A binder at this site has to cover exposed aromatic rings without leaving the polar groups around them short of partners. The target is a rhodanese-related sulfurtransferase from Burkholderiaceae. Its strands present a tryptophan, a tyrosine and a leucine among charged and polar side chains, and the adjoining loops add two acids and an asparagine.

Target sequence: MIDSLTALQRWYESRCDGVWEHAHGIEVVTLDNPGWKVKLDGATSGKVIDLSIERNESDWISVRATSAEFTGYGGPGNLQELLLLAVEWIDWRATNDEGQSDR

Starting minibinder, 75 residues: RPLNPLVLPEEAELVEEYKDEILARATFHYTLDGFTFYFGEYKGERRALALDENGNLYVMRLVTMRRLIAEYQNQ

Here is the predicted structure of the unmutated complex.
């Protein structure tokens, strides 16, 4: 499994065609309550997700995704977890059993 | 452009009894669009509380409050 940053970068690059990126992409921002927002949009076959995890006041995840849009929120320490979920969302239906190329 | 108003989700339940006692033990968290949000305890469980401008108090899960605040701020 390649790291989440590389996977998201490759996905974005593969989607850019001079038109798509004017309305779609990846957003990673901080929240003041505090935490992270990770948003991806412009897919067609992403995994449907409705996930709410509450571990403590600073460790929490709330993700809702349709086939076209992923929106995840989490606590200050949850960025990597959110990115992993986003990678799983972009990889839905494309399993590693089918000869996926690494790098 | 105008933001959509903050609307509490259907999960949010009106607190009908012991409002003053519950608020007395709550800790302020955030104020947003006419609601004051708190961390609190409701029926022995940690919960989020939302107080509206009319004095109605609502309870929800902590993660629900956090998503609600995040969604409002990032629309």
């Amino acid at each position: 499994m390649i790291d989440s940053l590389t996977a998201l970068q490759r996905w974005y690059e593969s989607r850019c065609d001079g038109v798509w990126e004017h309305a779609h992409g990846i957003e990673v921002v901080t929240l003041d309550n505090p935490g992270w927002k990770v948003k991806l949009d412009g897919a067609t076959s992403g995994k449907v997700i409705d996930l709410s995890i509450e571990r403590n006041e600073s460790d929490w995840i709330s993700v809702r995704a349709t086939s076209a849009e992923f929106t995840g929120y989490g606590g200050p320490g949850n960025l990597q977890e959110l990115l992993l979920l986003a990678v799983e969302w972009i990889d839905w239906r494309a399993t590693n059993d089918e000869g996926q190329s690494d790098r | 452009r105008p933001l959509n108003p903050l609307v509490l989700p259907e999960e949010a339940e009106l607190v009908e009894e012991y409002k003053d006692e519950i608020l007395a033990r709550a800790t302020f968290h955030y104020t947003l669009d006419g609601f004051t949000f708190y961390f609190g305890e409701y029926k022995g469980e940690r919960r989020a509380l939302a107080l509206d401008e009319n004095g109605n108090l609502y309870v929800m899960r902590l993660v629900t409050m956090r998503r609600l605040i995040a969604e409002y701020q990032n629309q």

All structures and effects on binding here are a prediction model's guesses, presumably reasonable but not measured.

The binder meets the target mainly through its second helix. L62, V63 and R66 lie along the patch around target E54 and W60, while R67, A70 and E71 gather around target Y73. I69, Q73 and N74 reach target N33, D32 and K37, respectively. From the binder's strands, Y30 meets target D32, and F39 and R46 meet target E57. Each design is made from, and compared with, the baseline, meaning the best design so far.

## Design 1: position 61

R61→A leaves predicted affinity about the same. This binder loop arginine only grazes target S52 and E54, and alanine still brushes the glutamate, so the long side chain seems to contribute little. The starting design remains the baseline.

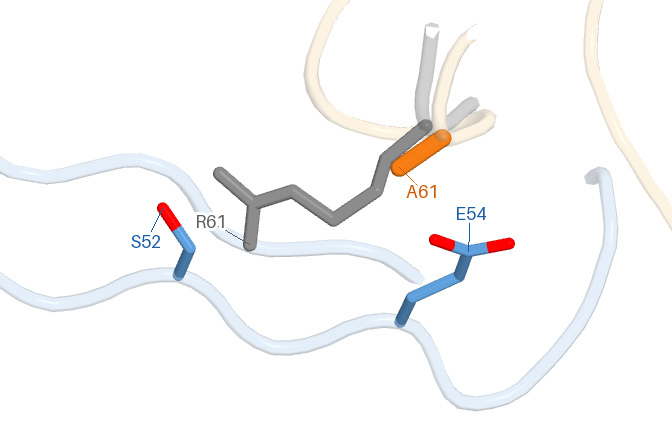
R61→A beside target S52 and E54, with the old side chain in gray, the new one in orange and target residues in blue. In every panel, a dashed line is a polar contact in that particular model; only those that persist from model to model count as bonds in the text.

## Design 2: positions 67 and 70

With R67→N + A70→G, the design is less likely to bind, by the model. In the baseline, R67 hydrogen-bonds to target S62 and lies against target R64 and Y73, while A70 touches target L31 and Y73. The variant cannot be placed reliably. Shorter side chains may give up these contacts, and glycine may loosen the helix, but the effects cannot be separated. Neither substitution is kept.

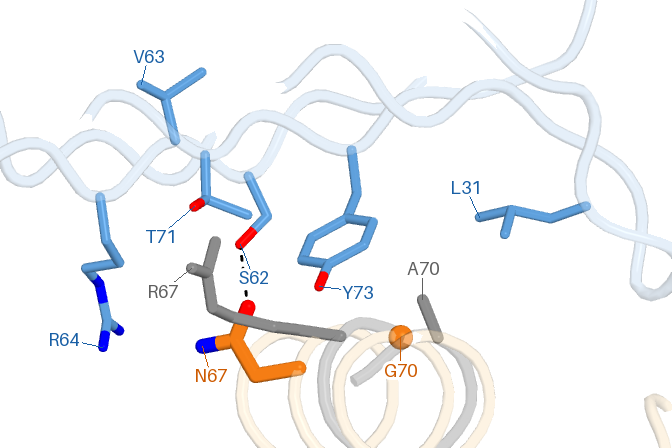
R67→N + A70→G, with target L31, S62, R64 and Y73.

## Design 3: positions 30 and 62

Y30→R + L62→M is predicted to boost binding. Where tyrosine hydrogen-bonds to target D32, arginine forms a salt bridge. Methionine keeps leucine's packing against target E54 but loses the backbone hydrogen bond. Nearby, binder R66 gains a salt bridge to target E54 and gives up a hydrogen bond to the backbone of target N33. Better charge pairing is a plausible cause, though neither substitution is tested alone. Both enter the baseline.

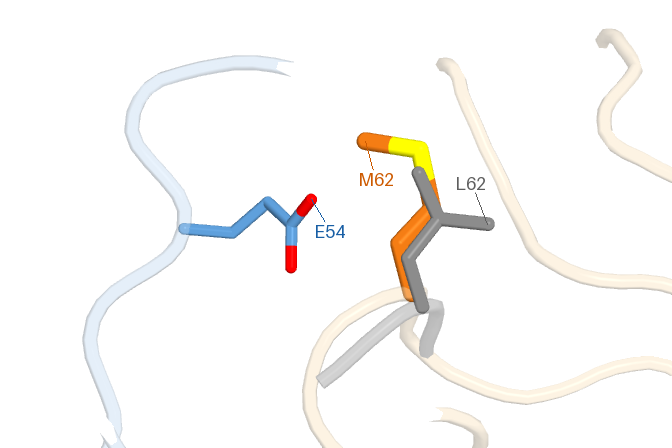
L62→M next to target E54.

## Design 4: position 73

Q73→E scores about level with the baseline. Glutamine hydrogen-bonds to the backbone of target D32, whereas glutamate puts a negative charge beside that acid. Contacts also shift elsewhere: at target E54, binder M62 gains a backbone hydrogen bond and R66 loses its salt bridge. Gains and losses may roughly cancel. Q73 stays.

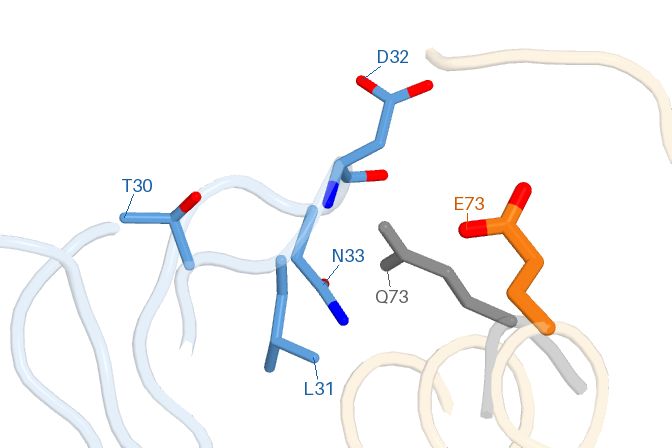
Q73→E near target L31, D32 and N33.

## Design 5: positions 39 and 70

With F39→N + A70→R, the modelled interaction gets much weaker. F39 has no consistent target contact in this baseline, while A70 rests against target Y73. The variant has no dependable bound structure. Crowding by arginine in a space suited to a methyl group is a reasonable suspicion, but losing F39 could also matter. Both substitutions are dropped.

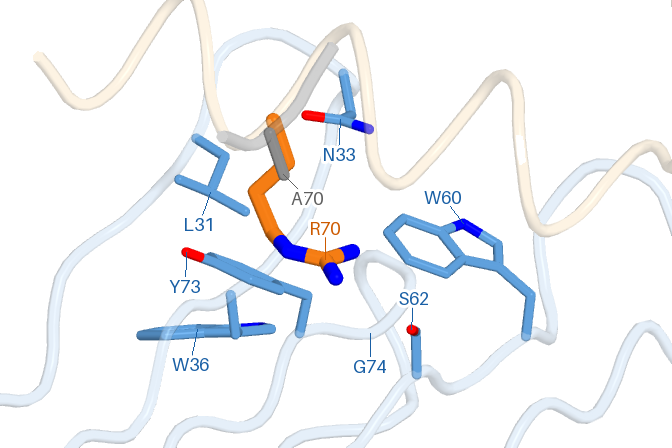
A70→R laid onto the baseline's pose, among target L31, N33, W60 and Y73.

## Design 6: position 70

Predicted affinity decreases sharply with A70→H. Alanine fits against target Y73, but with histidine the model settles on no clear placement. This single substitution isolates position 70 and suggests that the helix sits too close to the target there for a bulky side chain. Alanine is retained.

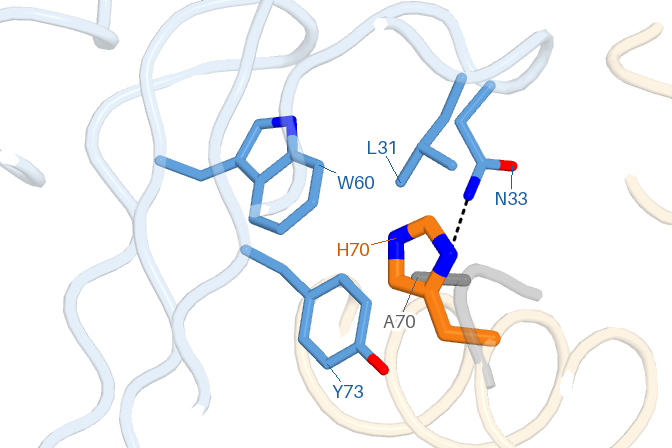
A70→H with target L31, N33, W60 and Y73.

## Design 7: positions 39 and 67

F39→W + R67→D scores far below the baseline. F39 has no steady contact to lose, but R67 hydrogen-bonds to target S62 and stretches along target R64 and Y73. The new contacts are too uncertain to read. Aspartate might seem a natural partner for target R64, yet it may be too short to replace that packing, and it is a poor helix former. The tryptophan's share is unknown, and neither is carried forward.

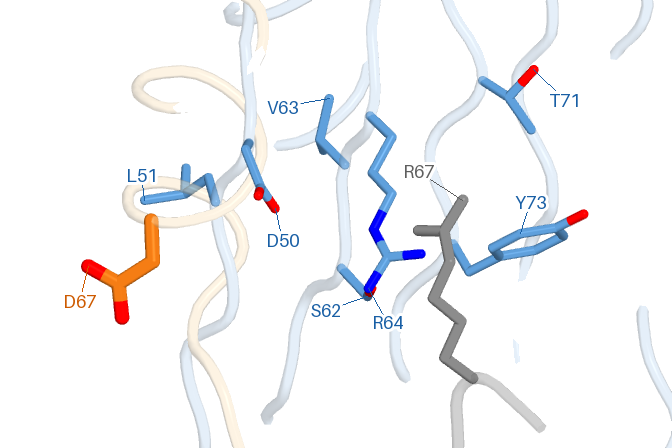
R67→D laid onto the baseline's pose, near target S62, R64 and Y73.

## Design 8: position 74

Predicted affinity increases with N74→V. Asparagine lies against target K37, and valine keeps that contact while also reaching target Y73. A lysine's stem and a tyrosine's ring are both largely hydrocarbon, so a compact nonpolar side chain probably suits this spot better than an amide. V74 joins the baseline.

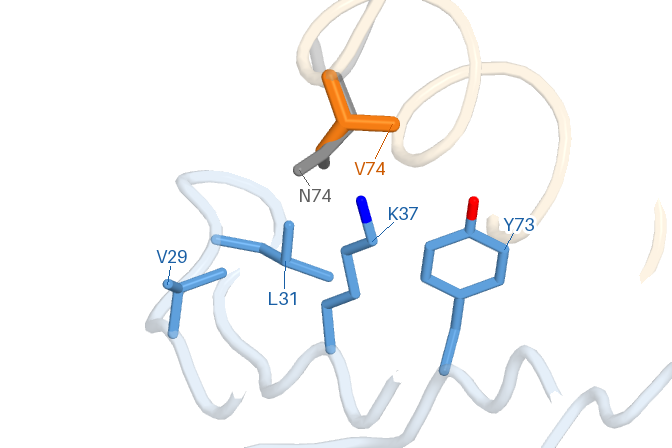
N74→V with target V29, L31, K37 and Y73.

## Design 9: position 66

R66→Q makes the design much more likely to bind, by the model. Glutamine gives up the salt bridge to target E54 but keeps the packing against target W60 and the backbone-mediated hydrogen bonds with target N33 and E57. It also adds a hydrogen bond to target N33.

Meanwhile, binder R30 gains hydrogen bonds to the backbone of target D32 and N33, although binder V63 and R67 lose some contacts. The shorter, neutral amide appears to let this target loop fit the binder more closely, which may be worth more than the salt bridge. Q66 is carried forward.

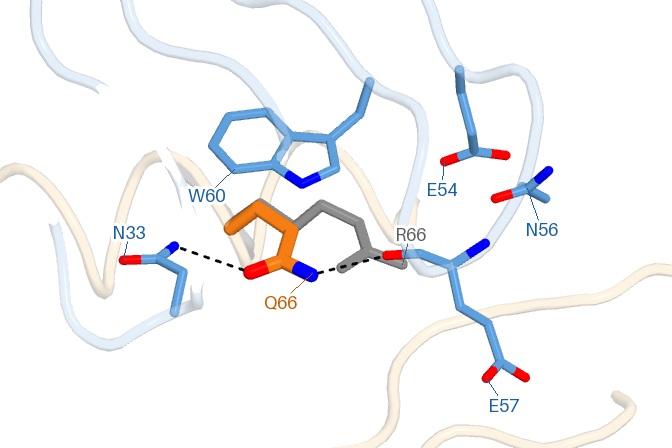
R66→Q among target N33, E54, E57 and W60.

## Design 10: position 63

V63→K is predicted to diminish binding greatly. Valine nestles against target E54 and W60 and makes a backbone hydrogen bond to the former. The lysine variant yields no trustworthy arrangement. A long, charged side chain presumably fits poorly where the chains approach so closely, and the baseline keeps valine.

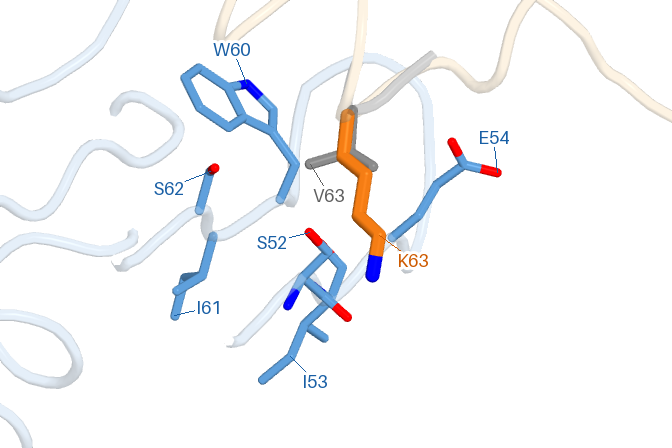
V63→K laid onto the baseline's pose, beside target S52, E54 and W60.

## Design 11: position 67

With R67→K, the modelled interaction is essentially unchanged. Lysine still touches target S62, but loses the hydrogen bond to it and the packing against target R64 and Y73. Binder R30 also loses contacts, while binder H29 gains a hydrogen bond to the backbone of target N33. Relief of the repulsion from target R64 may help offset the losses. R67 stays in the baseline.

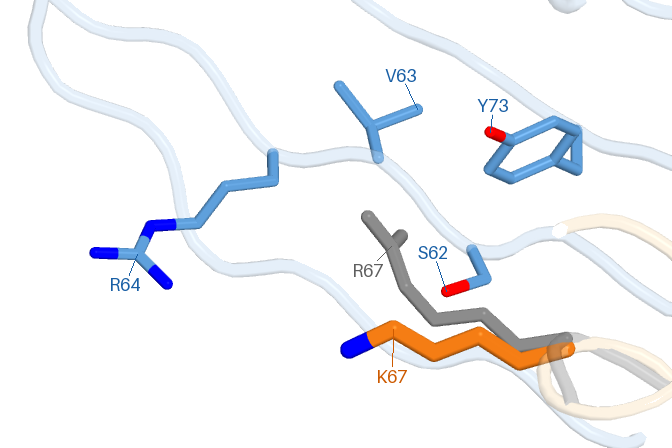
R67→K with target S62, R64 and Y73.

## Design 12: position 69

I69→V makes little difference to predicted affinity. Both side chains rest against target N33, so isoleucine's extra carbon appears dispensable. The baseline keeps I69.

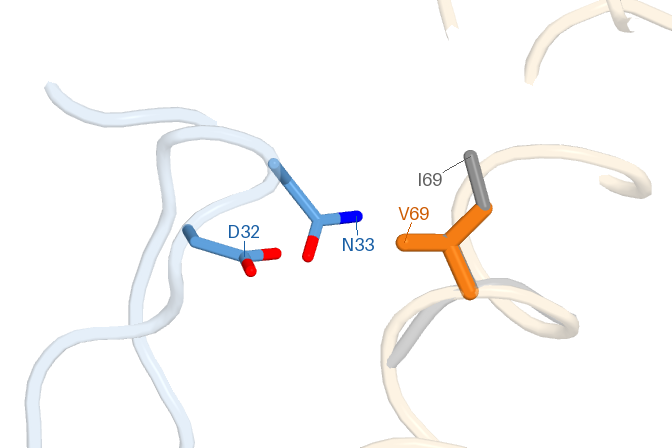
I69→V beside target D32 and N33.

## Design 13: positions 63 and 73

V63→M + Q73→F leaves the design far less likely to bind, by the model. Methionine preserves valine's contacts with target E54 and W60. Phenylalanine leans on target D32 but cannot replace glutamine's hydrogen bonds to target D32 and N33, and binder R30 loses its bond to the backbone of target N33. Lost polar pairing is a likely cause, though methionine's bulk may contribute. Neither is kept.

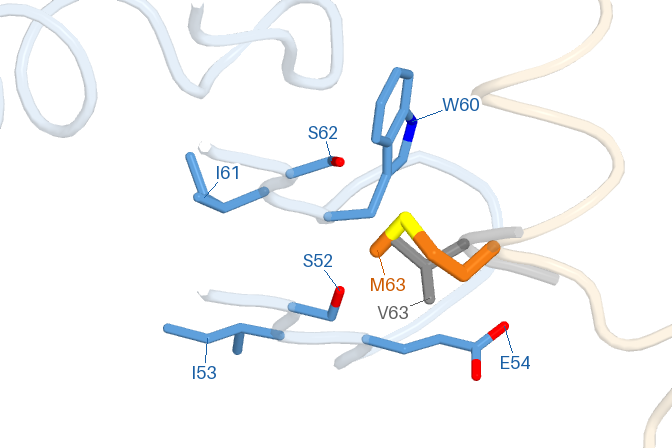
V63→M with target S52, E54 and W60.

## Design 14: positions 66 and 73

Predicted affinity decreases steeply with Q66→A + Q73→E. Alanine still touches target W60 but has none of glutamine's hydrogen bonds to target N33 and E57. Glutamate trades hydrogen bonds to target D32 and N33 for a like charge near the aspartate. The neutral result of design 4 points toward position 66, but that earlier baseline has fewer hydrogen bonds from Q73, so both may matter here. The two glutamines stay.

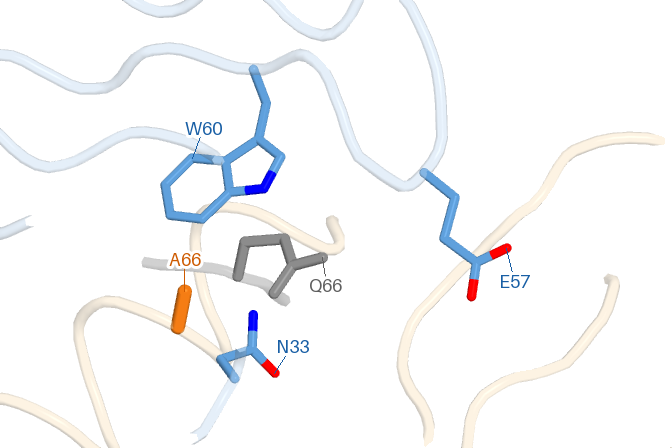
Q66→A near target N33, E57 and W60.

## Design 15: position 74

V74→K scores far below the baseline. Valine here touches only target K37, whereas lysine also reaches target V29 and L31, so the added contacts do not explain the result. One possibility is the cost of holding a positive charge against nonpolar groups and near another lysine. V74 is retained.

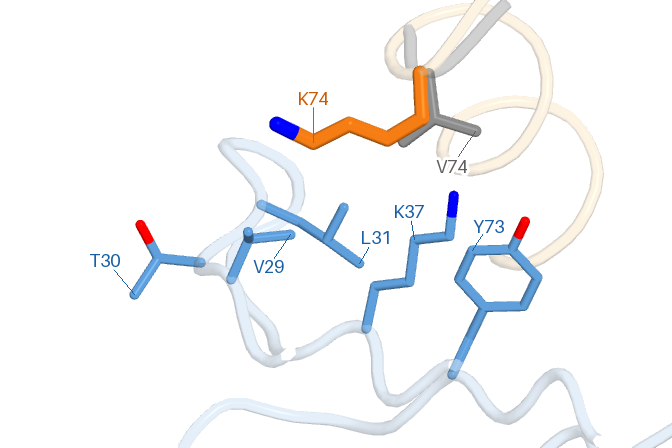
V74→K with target V29, L31, K37 and Y73.

## Design 16: position 66

The modelled interaction gets much weaker with Q66→V. Valine retains the packing against target W60 and the backbone hydrogen bond to target N33, but its side chain cannot bond to target N33 or E57. Binder R30 also loses some contact with target D32 and N33. This position seems to need well-placed polar atoms as well as packing, and Q66 remains.

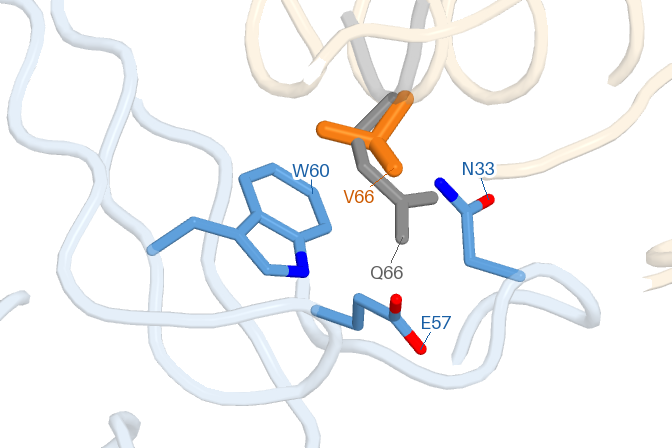
Q66→V beside target N33, E57 and W60.

## Design 17: position 39

F39→Y is about as likely to bind as the baseline, by the model. Either ring lies against target E57, and the added hydroxyl finds no hydrogen-bond partner on the target. Phenylalanine stays.

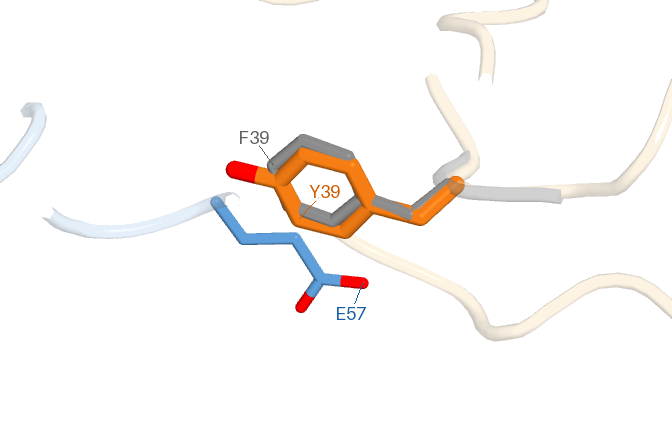
F39→Y next to target E57.

## Design 18: position 29

Predicted affinity holds steady with H29→R. Histidine only skims target N33, while arginine hydrogen-bonds to its backbone. The new bond may do no more than repay the cost of ordering a flexible side chain. The substitution is not carried forward.

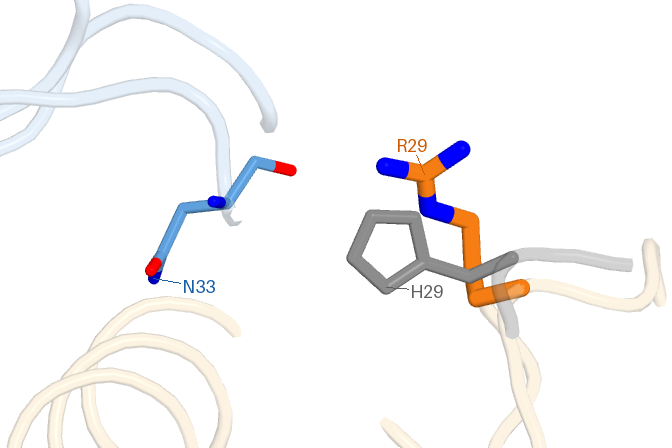
H29→R near target N33.

## The best design and its interface

Design 9 is the best overall. It carries Y30→R + L62→M + R66→Q + N74→V, scores far above the start, and has a confidently predicted interface.

Final sequence: RPLNPLVLPEEAELVEEYKDEILARATFHRTLDGFTFYFGEYKGERRALALDENGNLYVMRMVTMQRLIAEYQVQ

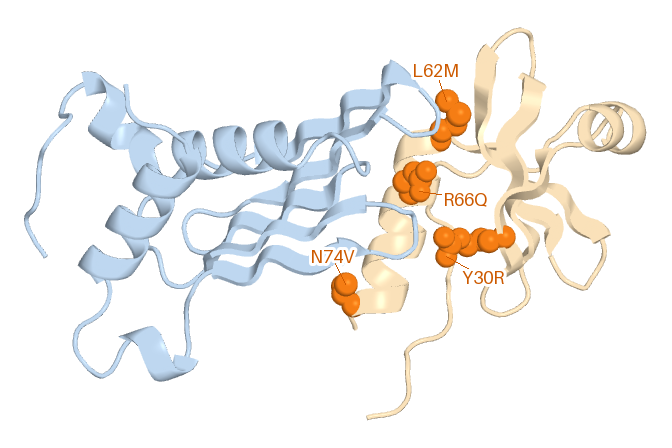
The whole final complex, with the target in pale blue, the binder in pale orange and side chains that differ from the start as orange spheres.

The predictions favor a binder that supplies hydrogen bonds to the target loop at D32 and N33. The clearest preference is glutamine at binder position 66, which links target N33 and E57 while resting on target W60, and which fares far better than arginine or valine. Binder Q73 and R30 complete this network, although the evidence for Q73 is mixed and R30 is tested only together with M62.

Against the target's strands, the model favors compact nonpolar side chains: valine at binder position 63 beside target W60, alanine at 70 against target Y73, and valine at 74 along target K37. Position 67 accepts either long basic residue, while asparagine and aspartate there appear only in paired substitutions that score lower. Binder positions 29, 39, 61 and 69 tolerate the single substitutions tried.

The predictions argue against bulk at position 70, lysine at 63 or 74, and nonpolar replacements for the glutamines facing the loop. They favor fit and well-matched polar partners, since an extra contact or salt bridge does not by itself raise predicted affinity.